The target was a haemolysin-type calcium binding-related domain-containing protein from Gammaproteobacteria, possibly a single domain of it: MFSFSWVIGSGDGAQGGSTDDVQIEKVLDKVELILDRSGSVTLDVIDGGELGPESLQVETESGKSVISLGENTNDDYVVRTFTSRSVHDEKVLILGNEWDSKLVCEDSALVKAIVKEFLSTGNVSRDVLS

The starting binder was an antibody Fv, made of VH and VL: VH: EVQLVQSGAEVKKPGESLKISCKGSGYTNKNYGIAWVRQMPGKGLEWMGMIAPYDSNTRYSPSFQGQVTISADKSITTAYLQWSSLKASDTAMYYCARMLVILGRASQYWGQGTLVTVSS VL: DIVMTQTPLSSPVTLGQPASISCRSSQSDPEFLLRYYISWLQQRPGQPPRLLIYKASRRASGVPDRFSGSGAGTDFTLKISRVEAEDVGVYYCMQNLQYPPTFGGGTKVEIK

The two are predicted to dock like this:
């Protein structure tokens, strides 16, 4: 069971919504919109077990995304992220926040694949989010 | 169990330097940062800034940029809050909190607080 | 910065009666996104803050069910259905939608 939340755009002109009636095609449509413009999508697991992935979030501006997966473990709540092989020590502004360029994904197809995998399996490969 | 243990109370004079610490234990997750929160006597909570876990980058609230230095030792999950020259107006309780850098979740774990008193 | 305005500043309440605390954001939120980034904290006298509610309405682990959160848009509410002696303290709302995170000014709950 998922809850889906989304924001298209930023600031006063932003539009968004939420639904517990999650359909993969509608989620992917919102992902396309944030990748084309800006915004965020969040998928939360509802009524899941005590362990495992709880949330996936994508925050995007100008084709640059930060992707995070939150997970309950036996010991703690942990977060897995996309990490690039970039050696640049730069800051990237996404939705009013500064991020290390190592956390930034610029591959739109990969962002969509991550969201699709999470919806399909309830998880994402650790090769992709670590 | 997750714990954040802060250094002890400090009594200082204006113009002195100070470095206080917050040591986290019971977790190894690389996606947590440590935030510092000020509470002046009888006042509310103020976010000062946070040190991110990946590259020790520090993000400051605009009100505190240039006023303090936040740093960390990644190998032992200790964060520090420093002043180069204390003012009487720095008298406050200082809390650290473990924060998710991502996902926007408020902290479940807080340190016990460090009281800093700056007086002539 | 987003300003979080709490009311009332003080809420004296009779033991066993309900309390209600409001928090309003200075930032417009026409699509109710802010609710996912609203938390409520409790600070008992002489203690550090404690997380009560996150995502506007979800109770943190170990929080009694007499605490509930609600809200949408820019207006959020914390309710205590029956105030107990251990509920005395100051309650803060917090937003983490836009940097920097900001707190409301606090609401003192006390037994009258």
């Amino acid at each position: 069971m998922f809850s889906f939340s989304w924001v298209i755009g930023s600031g006063d002109g932003a539009q968004g919504g939420s639904t517990d009636d999650v359909q993969i095609e509608k989620v992917l449509d919102k992902v396309e919109l944030i990748l084309d413009r800006s915004g965020s999508v969040t998928l939360d697991v509802i009524d899941g077990g005590e362990l495992g992935p709880e949330s996936l979030q994508v925050e995007t501006e100008s084709g640059k995304s930060v992707i995070s997966l939150g997970e309950n473990t036996n010991d703690d709540y942990v977060v897995r992220t996309f990490t690039s092989r970039s050696v640049h020590d730069e800051k990237v502004l996404i939705l009013g926040n500064e991020w290390d360029s190592k956390l930034v994904c610029e591959d739109s197809a990969l962002v969509k694949a991550i969201v699709k995998e999470f919806l399909s399996t309830g998880n994402v490969s650790r090769d992709v989010l670590s | 169990e997750v714990q954040l243990v802060q250094s002890g109370a400090e009594v200082k004079k204006p113009g002195e330097s100070l470095k206080i610490s917050c040591k986290g234990s019971g977790y190894t997750n690389k996606n947590y940062g440590i935030a510092w929160v000020r509470q002046m006597p009888g006042k509310g909570l103020e976010w000062m800034g946070m040190i991110a876990p990946y590259d020790s980058n520090t993000r400051y609230s605009p009100s505190f940029q240039g006023q303090v230095t936040i740093s960390a030792d990644k190998s032992i999950t200790t964060a520090y809050l420093q002043w180069s020259s204390l003012k009487a107006s720095d008298t406050a309780m200082y809390y650290c909190a473990r924060m998710l850098v991502i996902l926007g979740r408020a902290s479940q774990y807080w340190g016990q607080g460090t009281l800093v008193t700056v007086s002539s | 910065d987003i300003v979080m305005t709490q009311t009332p500043l003080s809420s004296p309440v009779t033991l066993g009666q309900p309390a209600s605390i409001s928090c309003r954001s200075s930032q417009s939120d026409p699509e109710f996104l802010l609710r996912y980034y609203i938390s409520w904290l409790q600070q008992r006298p002489g203690q550090p803050p404690r997380l009560l509610i996150y995502k506007a309405s979800r109770r943190a682990s170990g929080v009694p069910d007499r605490f509930s959160g609600s809200g949408a848009g820019t207006d959020f509410t914390l309710k205590i259905s029956r105030v107990e002696a251990e509920d005395v303290g100051v309650y803060y709302c917090m937003q983490n939608l836009q940097y920097p995170p900001t707190f409301g000014g606090g609401t003192k709950v006390e037994i009258k």

The site lay mostly on target strands. CDR-H3 covered target Y77, V79 and W99, near the acidic E54 and D76, while CDR-L1 lay over target S5, V7 and G16. Binder residues are marked VH or VL, and numbering is sequential along each chain.

Nothing was measured in a lab: all structures were predicted, and every effect was judged by computation. Each mutant was compared with the parent sequence, meaning the best design up to that point.

## Mutant 1: VH R105K

VH R105, in CDR-H3, formed a salt bridge with target E54. For the R105K variant, the predicted strength of binding persisted, and the parent sequence was kept. Lysine lay against target Y77 instead, suggesting that this bridge was replaceable.

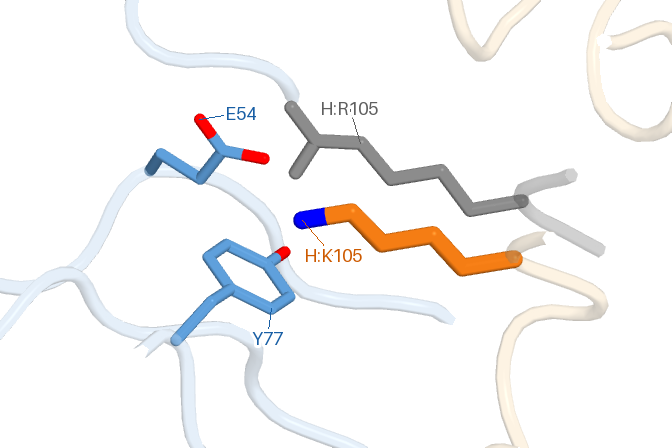
VH R105K near target E54 and Y77, with the old side chain gray, the new one orange and target residues blue. The close-ups each come from a single predicted structure, whose polar contacts are dashed; the text follows the consensus of the predictions, so the two can differ.

## Mutant 2: VL E31L

VL E31, in CDR-L1, rested on target G16. Per the model, binding after E31L moved neither up nor down, so the mutation was not kept. Leucine touched target Q15 and G16, and VL Y54 met target E54, without evident benefit.

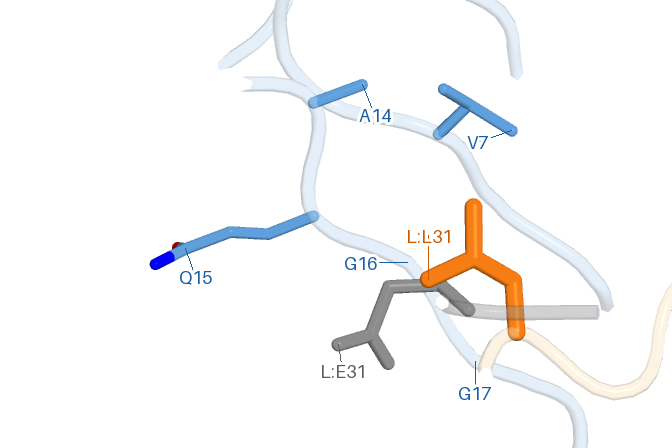
VL E31L beside target V7, Q15 and G16.

## Mutant 3: VL E31R

When the same glutamate over target G16 became arginine, predicted binding held steady, and the parent sequence stayed. Arginine leaned on target V7. With acidic, nonpolar and basic residues faring alike, this position probably contributed little.

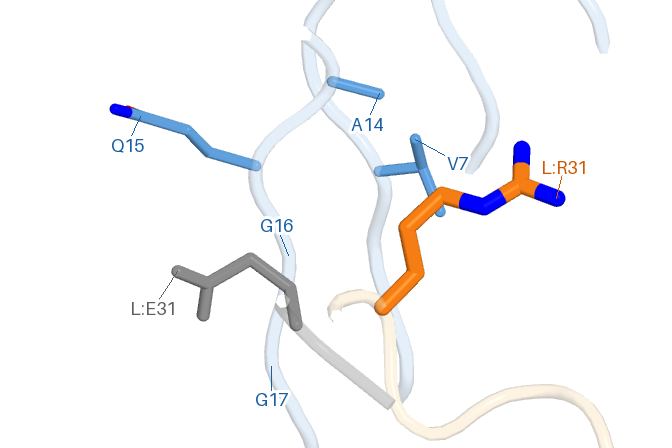
VL E31R beside target V7 and G16.

## Mutant 4: VH I102L, VL P30N

VH I102 in CDR-H3 contacted target S68 and W99, while VL P30 in CDR-L1 grazed target A14. For this variant, predicted binding strengthened, and it became the parent sequence.

The pose shifted. Leucine additionally reached target V66 and T81, while asparagine only brushed the target. VH L103 gained target V79, VL F32 met target G16, and VH Y109 hydrogen-bonded to target D76, though VH R105 lost its bridge. A better-fitting leucine or a loop freed of proline could have been responsible.

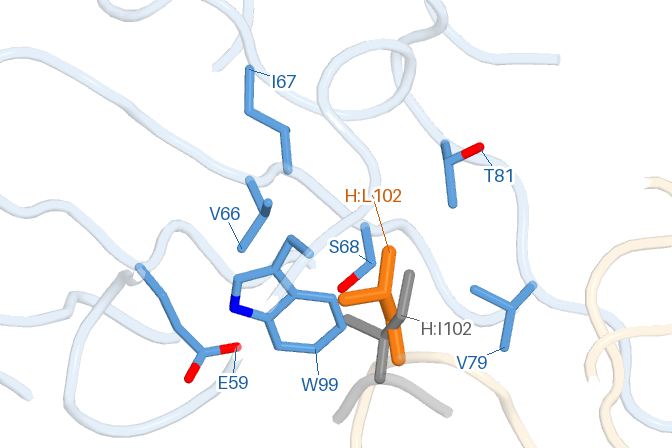
VH I102L among target V66, S68, T81 and W99.

## Mutant 5: VH R59N, VL L97K

VH R59 in CDR-H2 now only skimmed target G96 to E98, and VL L97 in CDR-L3 made a backbone hydrogen bond to target N97. Modelled binding after both mutations stayed level, and neither was kept. Asparagine had no stable partner and lysine scarcely reached target N97, so this edge of the site seemed to matter little.

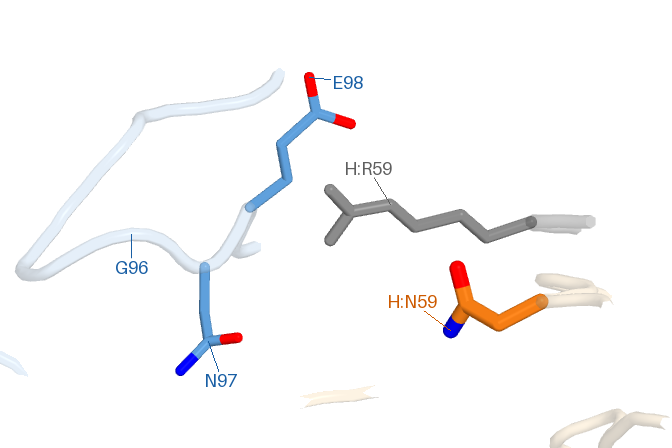
VH R59N near target G96, N97 and E98.

## Mutant 6: VH G104F

VH G104 in CDR-H3 had no lasting target contact. When G104F was introduced, predicted binding improved, and the mutation was carried forward. The ring settled on target S55, VL R58 met target E54, and VH L103 replaced VH L102 against target S68. Phenylalanine may have filled empty space or stiffened the loop.

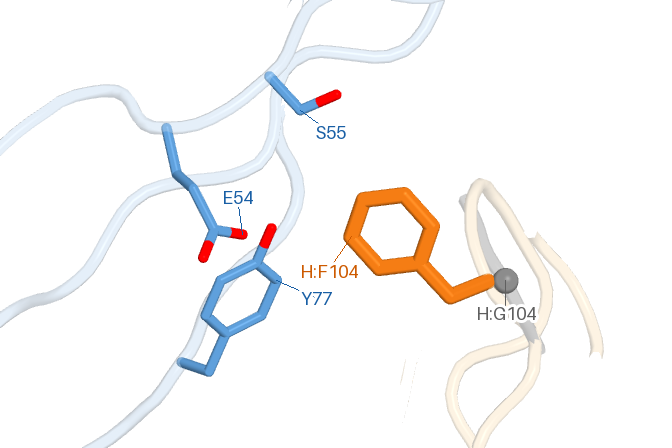
VH G104F with target E54, S55 and Y77.

## Mutant 7: VH L100D, VL F32T

VH L100 in CDR-H3 sat on target Y77 and V79, and VL F32 in CDR-L1 covered target V7, Q15 and G16. For this pair, predicted binding weakened sharply, and the parent sequence stood. The binder could not be placed reliably, leaving its contacts unknown. Burying a charge and removing a ring were both plausible costs.

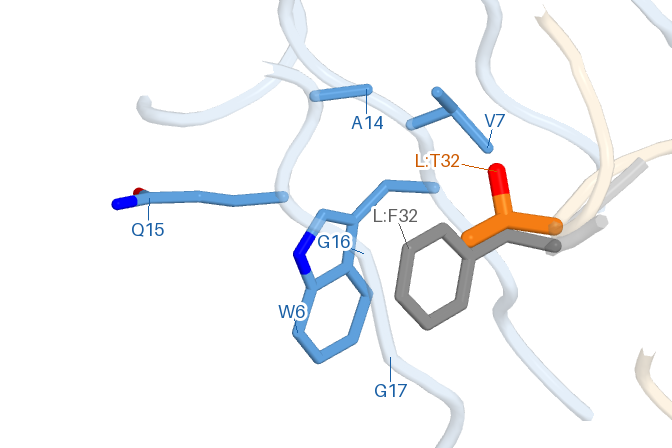
VL F32T, laid onto the earlier design's pose, near target V7, Q15 and G16.

## Mutant 8: VH R105Y, VL Y54M

VH R105 now paired with target E59, and the framework residue VL Y54 lay against target E54 and hydrogen-bonded to it. Per the model, binding after these mutations moved far downward, and both were dropped. The new tyrosine found no steady partner, and methionine turned to target Y77. Leaving the glutamates without these polar partners may explain the loss.

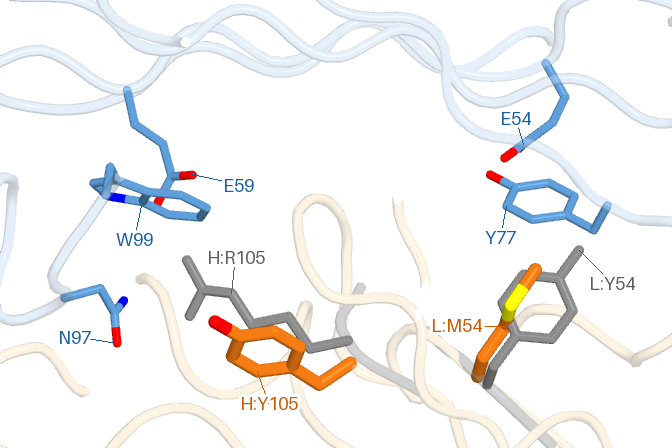
VH R105Y and VL Y54M with target E54, E59 and Y77.

## Mutant 9: VL D29E, VL R58N

VL D29 in CDR-L1 sat near the like-charged target D12, and VL R58 in CDR-L2 formed a salt bridge with target E54. With both mutations, predicted binding held steady, leaving the parent sequence unchanged. Glutamate touched target G11, and asparagine hardly reached target E54. Either the bridge was dispensable or reduced repulsion offset its loss.

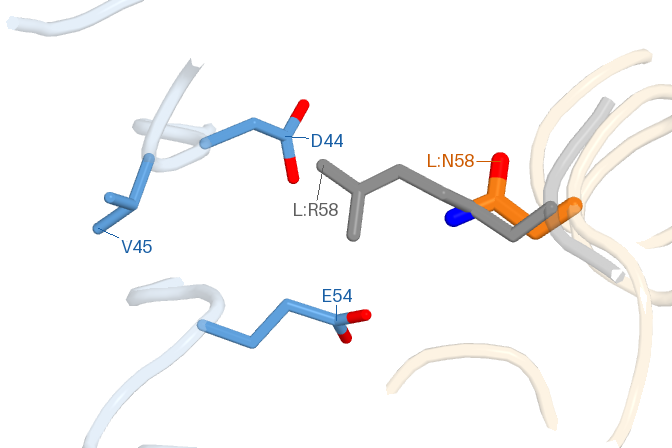
VL R58N near target D44, V45 and E54.

## Mutant 10: VH L100F, VL F32R

VH L100 lay on target Y77 and V79, and VL F32 on target V7, Q15 and G16. For this variant, the computed strength of binding shrank, and it was set aside. The new residues kept those partners except target Q15, but VL Y54 and VL R58 packed less against target E54. Extra bulk or a charge on a nonpolar patch may have spoiled the fit.

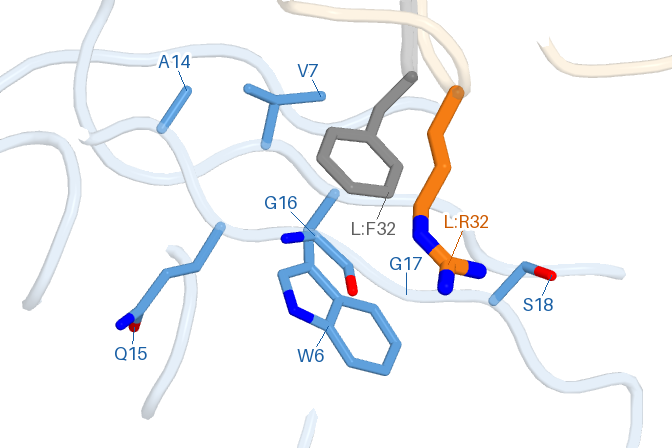
VL F32R over target V7, Q15 and G16.

## Mutant 11: VH Y54R, VL Y37R

VH Y54 in CDR-H2 rested on target D100 and L103, and VL Y37 in CDR-L1 hydrogen-bonded to target Q57. Modelled binding after the mutations fell steeply, so the parent sequence remained. Both arginines made only glancing contact, suggesting that flexible, charged chains were poor substitutes for one or both rings.

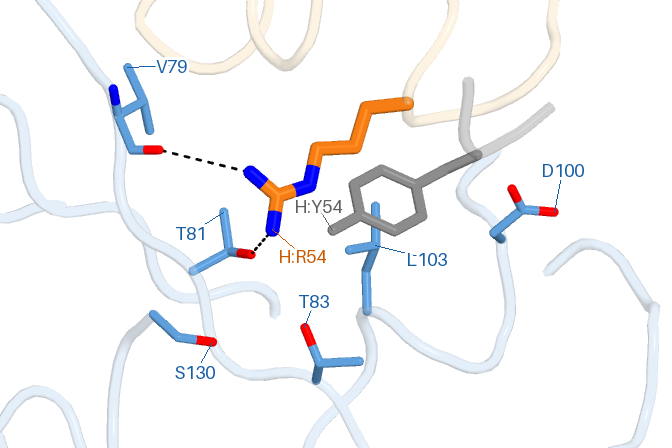
VH Y54R near target T83, D100 and L103.

## Mutant 12: VL N30L, VL Y36L

In CDR-L1, VL N30 brushed target S10 and G11, while VL Y36 lay on target S5 and T42, hydrogen-bonding to the serine. When both leucines were introduced, predicted binding improved, giving a new parent sequence.

VL L30 grazed target V7 and A14, and VL L36 kept only target T42. Elsewhere, VH N31 gained packing with target V79, and VH L102 traded target T81 for S68. These contacts did not clearly explain the gain.

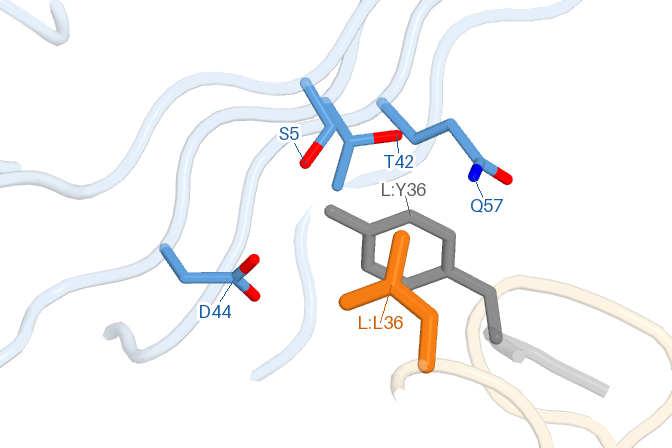
VL Y36L beside target S5 and T42.

## Mutant 13: VH Y109L, VL Y37F

VH Y109 in CDR-H3 hydrogen-bonded to target D76, as VL Y37 did to target Q57. For this variant, predicted binding weakened, and it was not kept. Both bonds vanished, and VH L100 slipped off target V79. At least one of the tyrosine hydroxyls probably mattered.

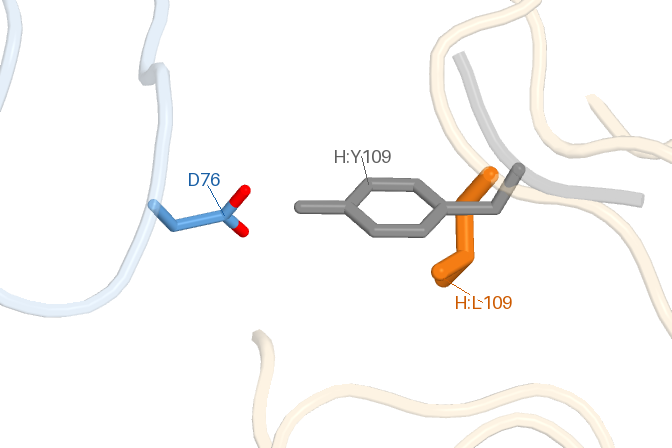
VH Y109L near target D76.

## Mutant 14: VH L103Q, VL K55H

VH L103 in CDR-H3 nestled against target Q57, S68 and V79, and VL K55 in CDR-L2 formed salt bridges with target D44 and E54. Per the model, binding dropped greatly, and the parent sequence was retained.

Glutamine hydrogen-bonded to target S55, S68 and Y77, while histidine lost the bridges. New hydrogen bonds must repay the cost of displacing water, and these apparently could not make up for the lost charge pairing and nonpolar contact.

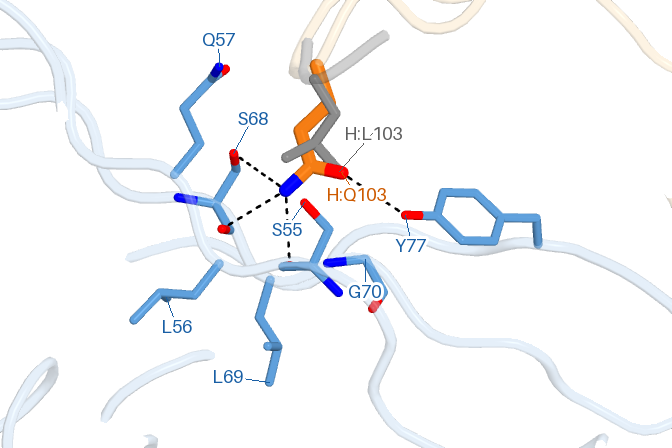
VH L103Q among target S55, Q57, S68 and Y77.

## Mutant 15: VH N31W, VL L36T

VH N31 in CDR-H1 hydrogen-bonded to the backbone of target V79, and VL L36 touched target T42. With these mutations, predicted binding declined severely, and both were discarded. Tryptophan spread over target V79, T81 and L103 without that bond, and threonine only skimmed target D44. VH K30, VH Y109 and VL Y54 also lost hydrogen bonds, hinting at a wider disturbance.

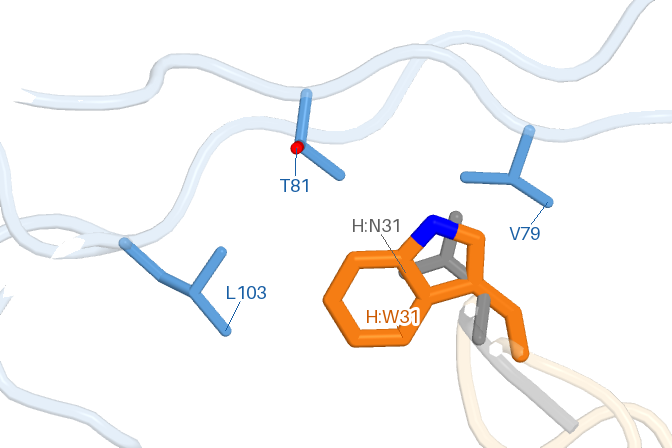
VH N31W with target V79, T81 and L103.

## Mutant 16: VH L100N

VH L100, on target Y77 and V79, was here mutated alone. For the L100N variant, the predicted strength of binding shrank, so leucine stayed. Asparagine, similar in size but polar, hardly touched either residue, implying that this patch favored a hydrophobic partner.

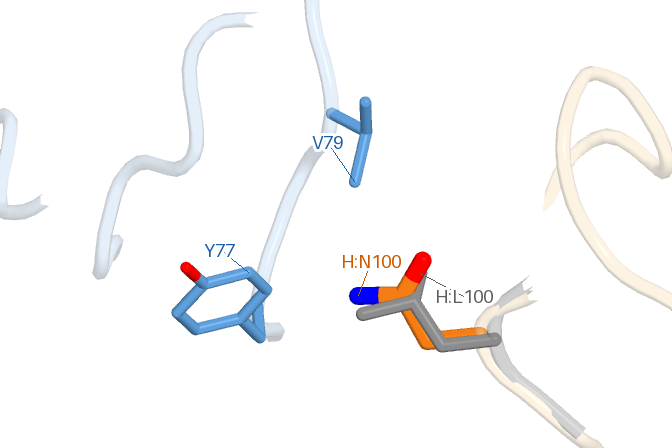
VH L100N beside target Y77 and V79.

## Mutant 17: VH D55N, VL D29Y

VH D55 in CDR-H2 lightly touched target K91 and E98, and VL D29 remained near target D12. Modelled binding after both mutations moved downward, and neither was kept. Asparagine grazed target E98, and tyrosine lay on target G11. The contacts offered no clear reason for the decline.

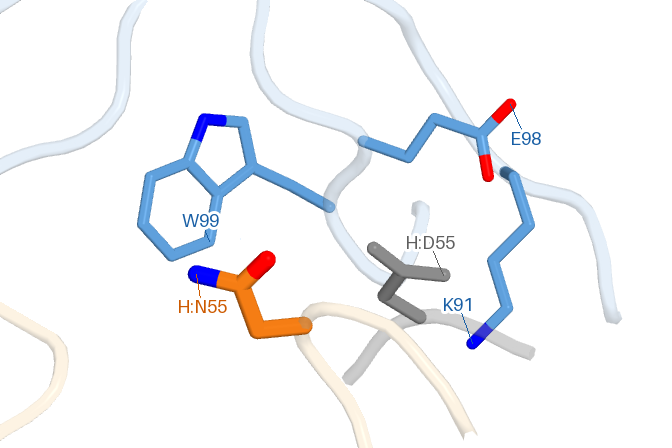
VH D55N near target K91, E98 and W99.

## The resulting design

The best design was mutant 12, which differed from the start by VH I102L, VH G104F, VL P30L and VL Y36L: VH: EVQLVQSGAEVKKPGESLKISCKGSGYTNKNYGIAWVRQMPGKGLEWMGMIAPYDSNTRYSPSFQGQVTISADKSITTAYLQWSSLKASDTAMYYCARMLVLLFRASQYWGQGTLVTVSS VL: DIVMTQTPLSSPVTLGQPASISCRSSQSDLEFLLRLYISWLQQRPGQPPRLLIYKASRRASGVPDRFSGSGAGTDFTLKISRVEAEDVGVYYCMQNLQYPPTFGGGTKVEIK

Its predicted binding was far better than that of the start, with moderate confidence in the modelled interface.

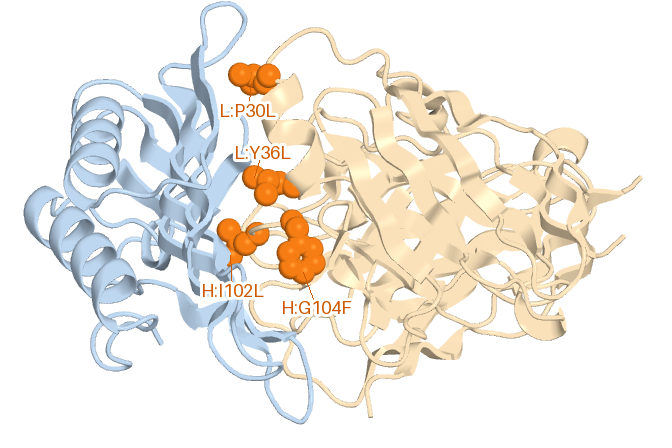
The final complex, with the target pale blue, the binder pale orange and side chains that differ from the start as orange spheres.

## What the target wanted

The predictions favored a hydrophobic CDR-H3 over target S68, Y77, V79 and W99, with leucines at VH 100, 102 and 103 and phenylalanine at VH 104, which ended up against target Y77. Single mutations supported VH L100 and VH F104, whereas the other preferences rested on pairs. On VL, the favored design placed the F32 ring over target V7 and G16, and L36 on target T42.

Around this core, the predictions favored polar partners: VH N31 for the backbone of target V79, tyrosines at VH 109, VL 37 and VL 54 for target D76, Q57 and E54 respectively, and positive charges at VL 55 and VH 105 for nearby target acids. VL 31 tolerated varied chemistry. The changes to avoid, by prediction, were polar residues in the hydrophobic core, arginines in place of contacting rings, and bulk gained at the expense of a backbone hydrogen bond.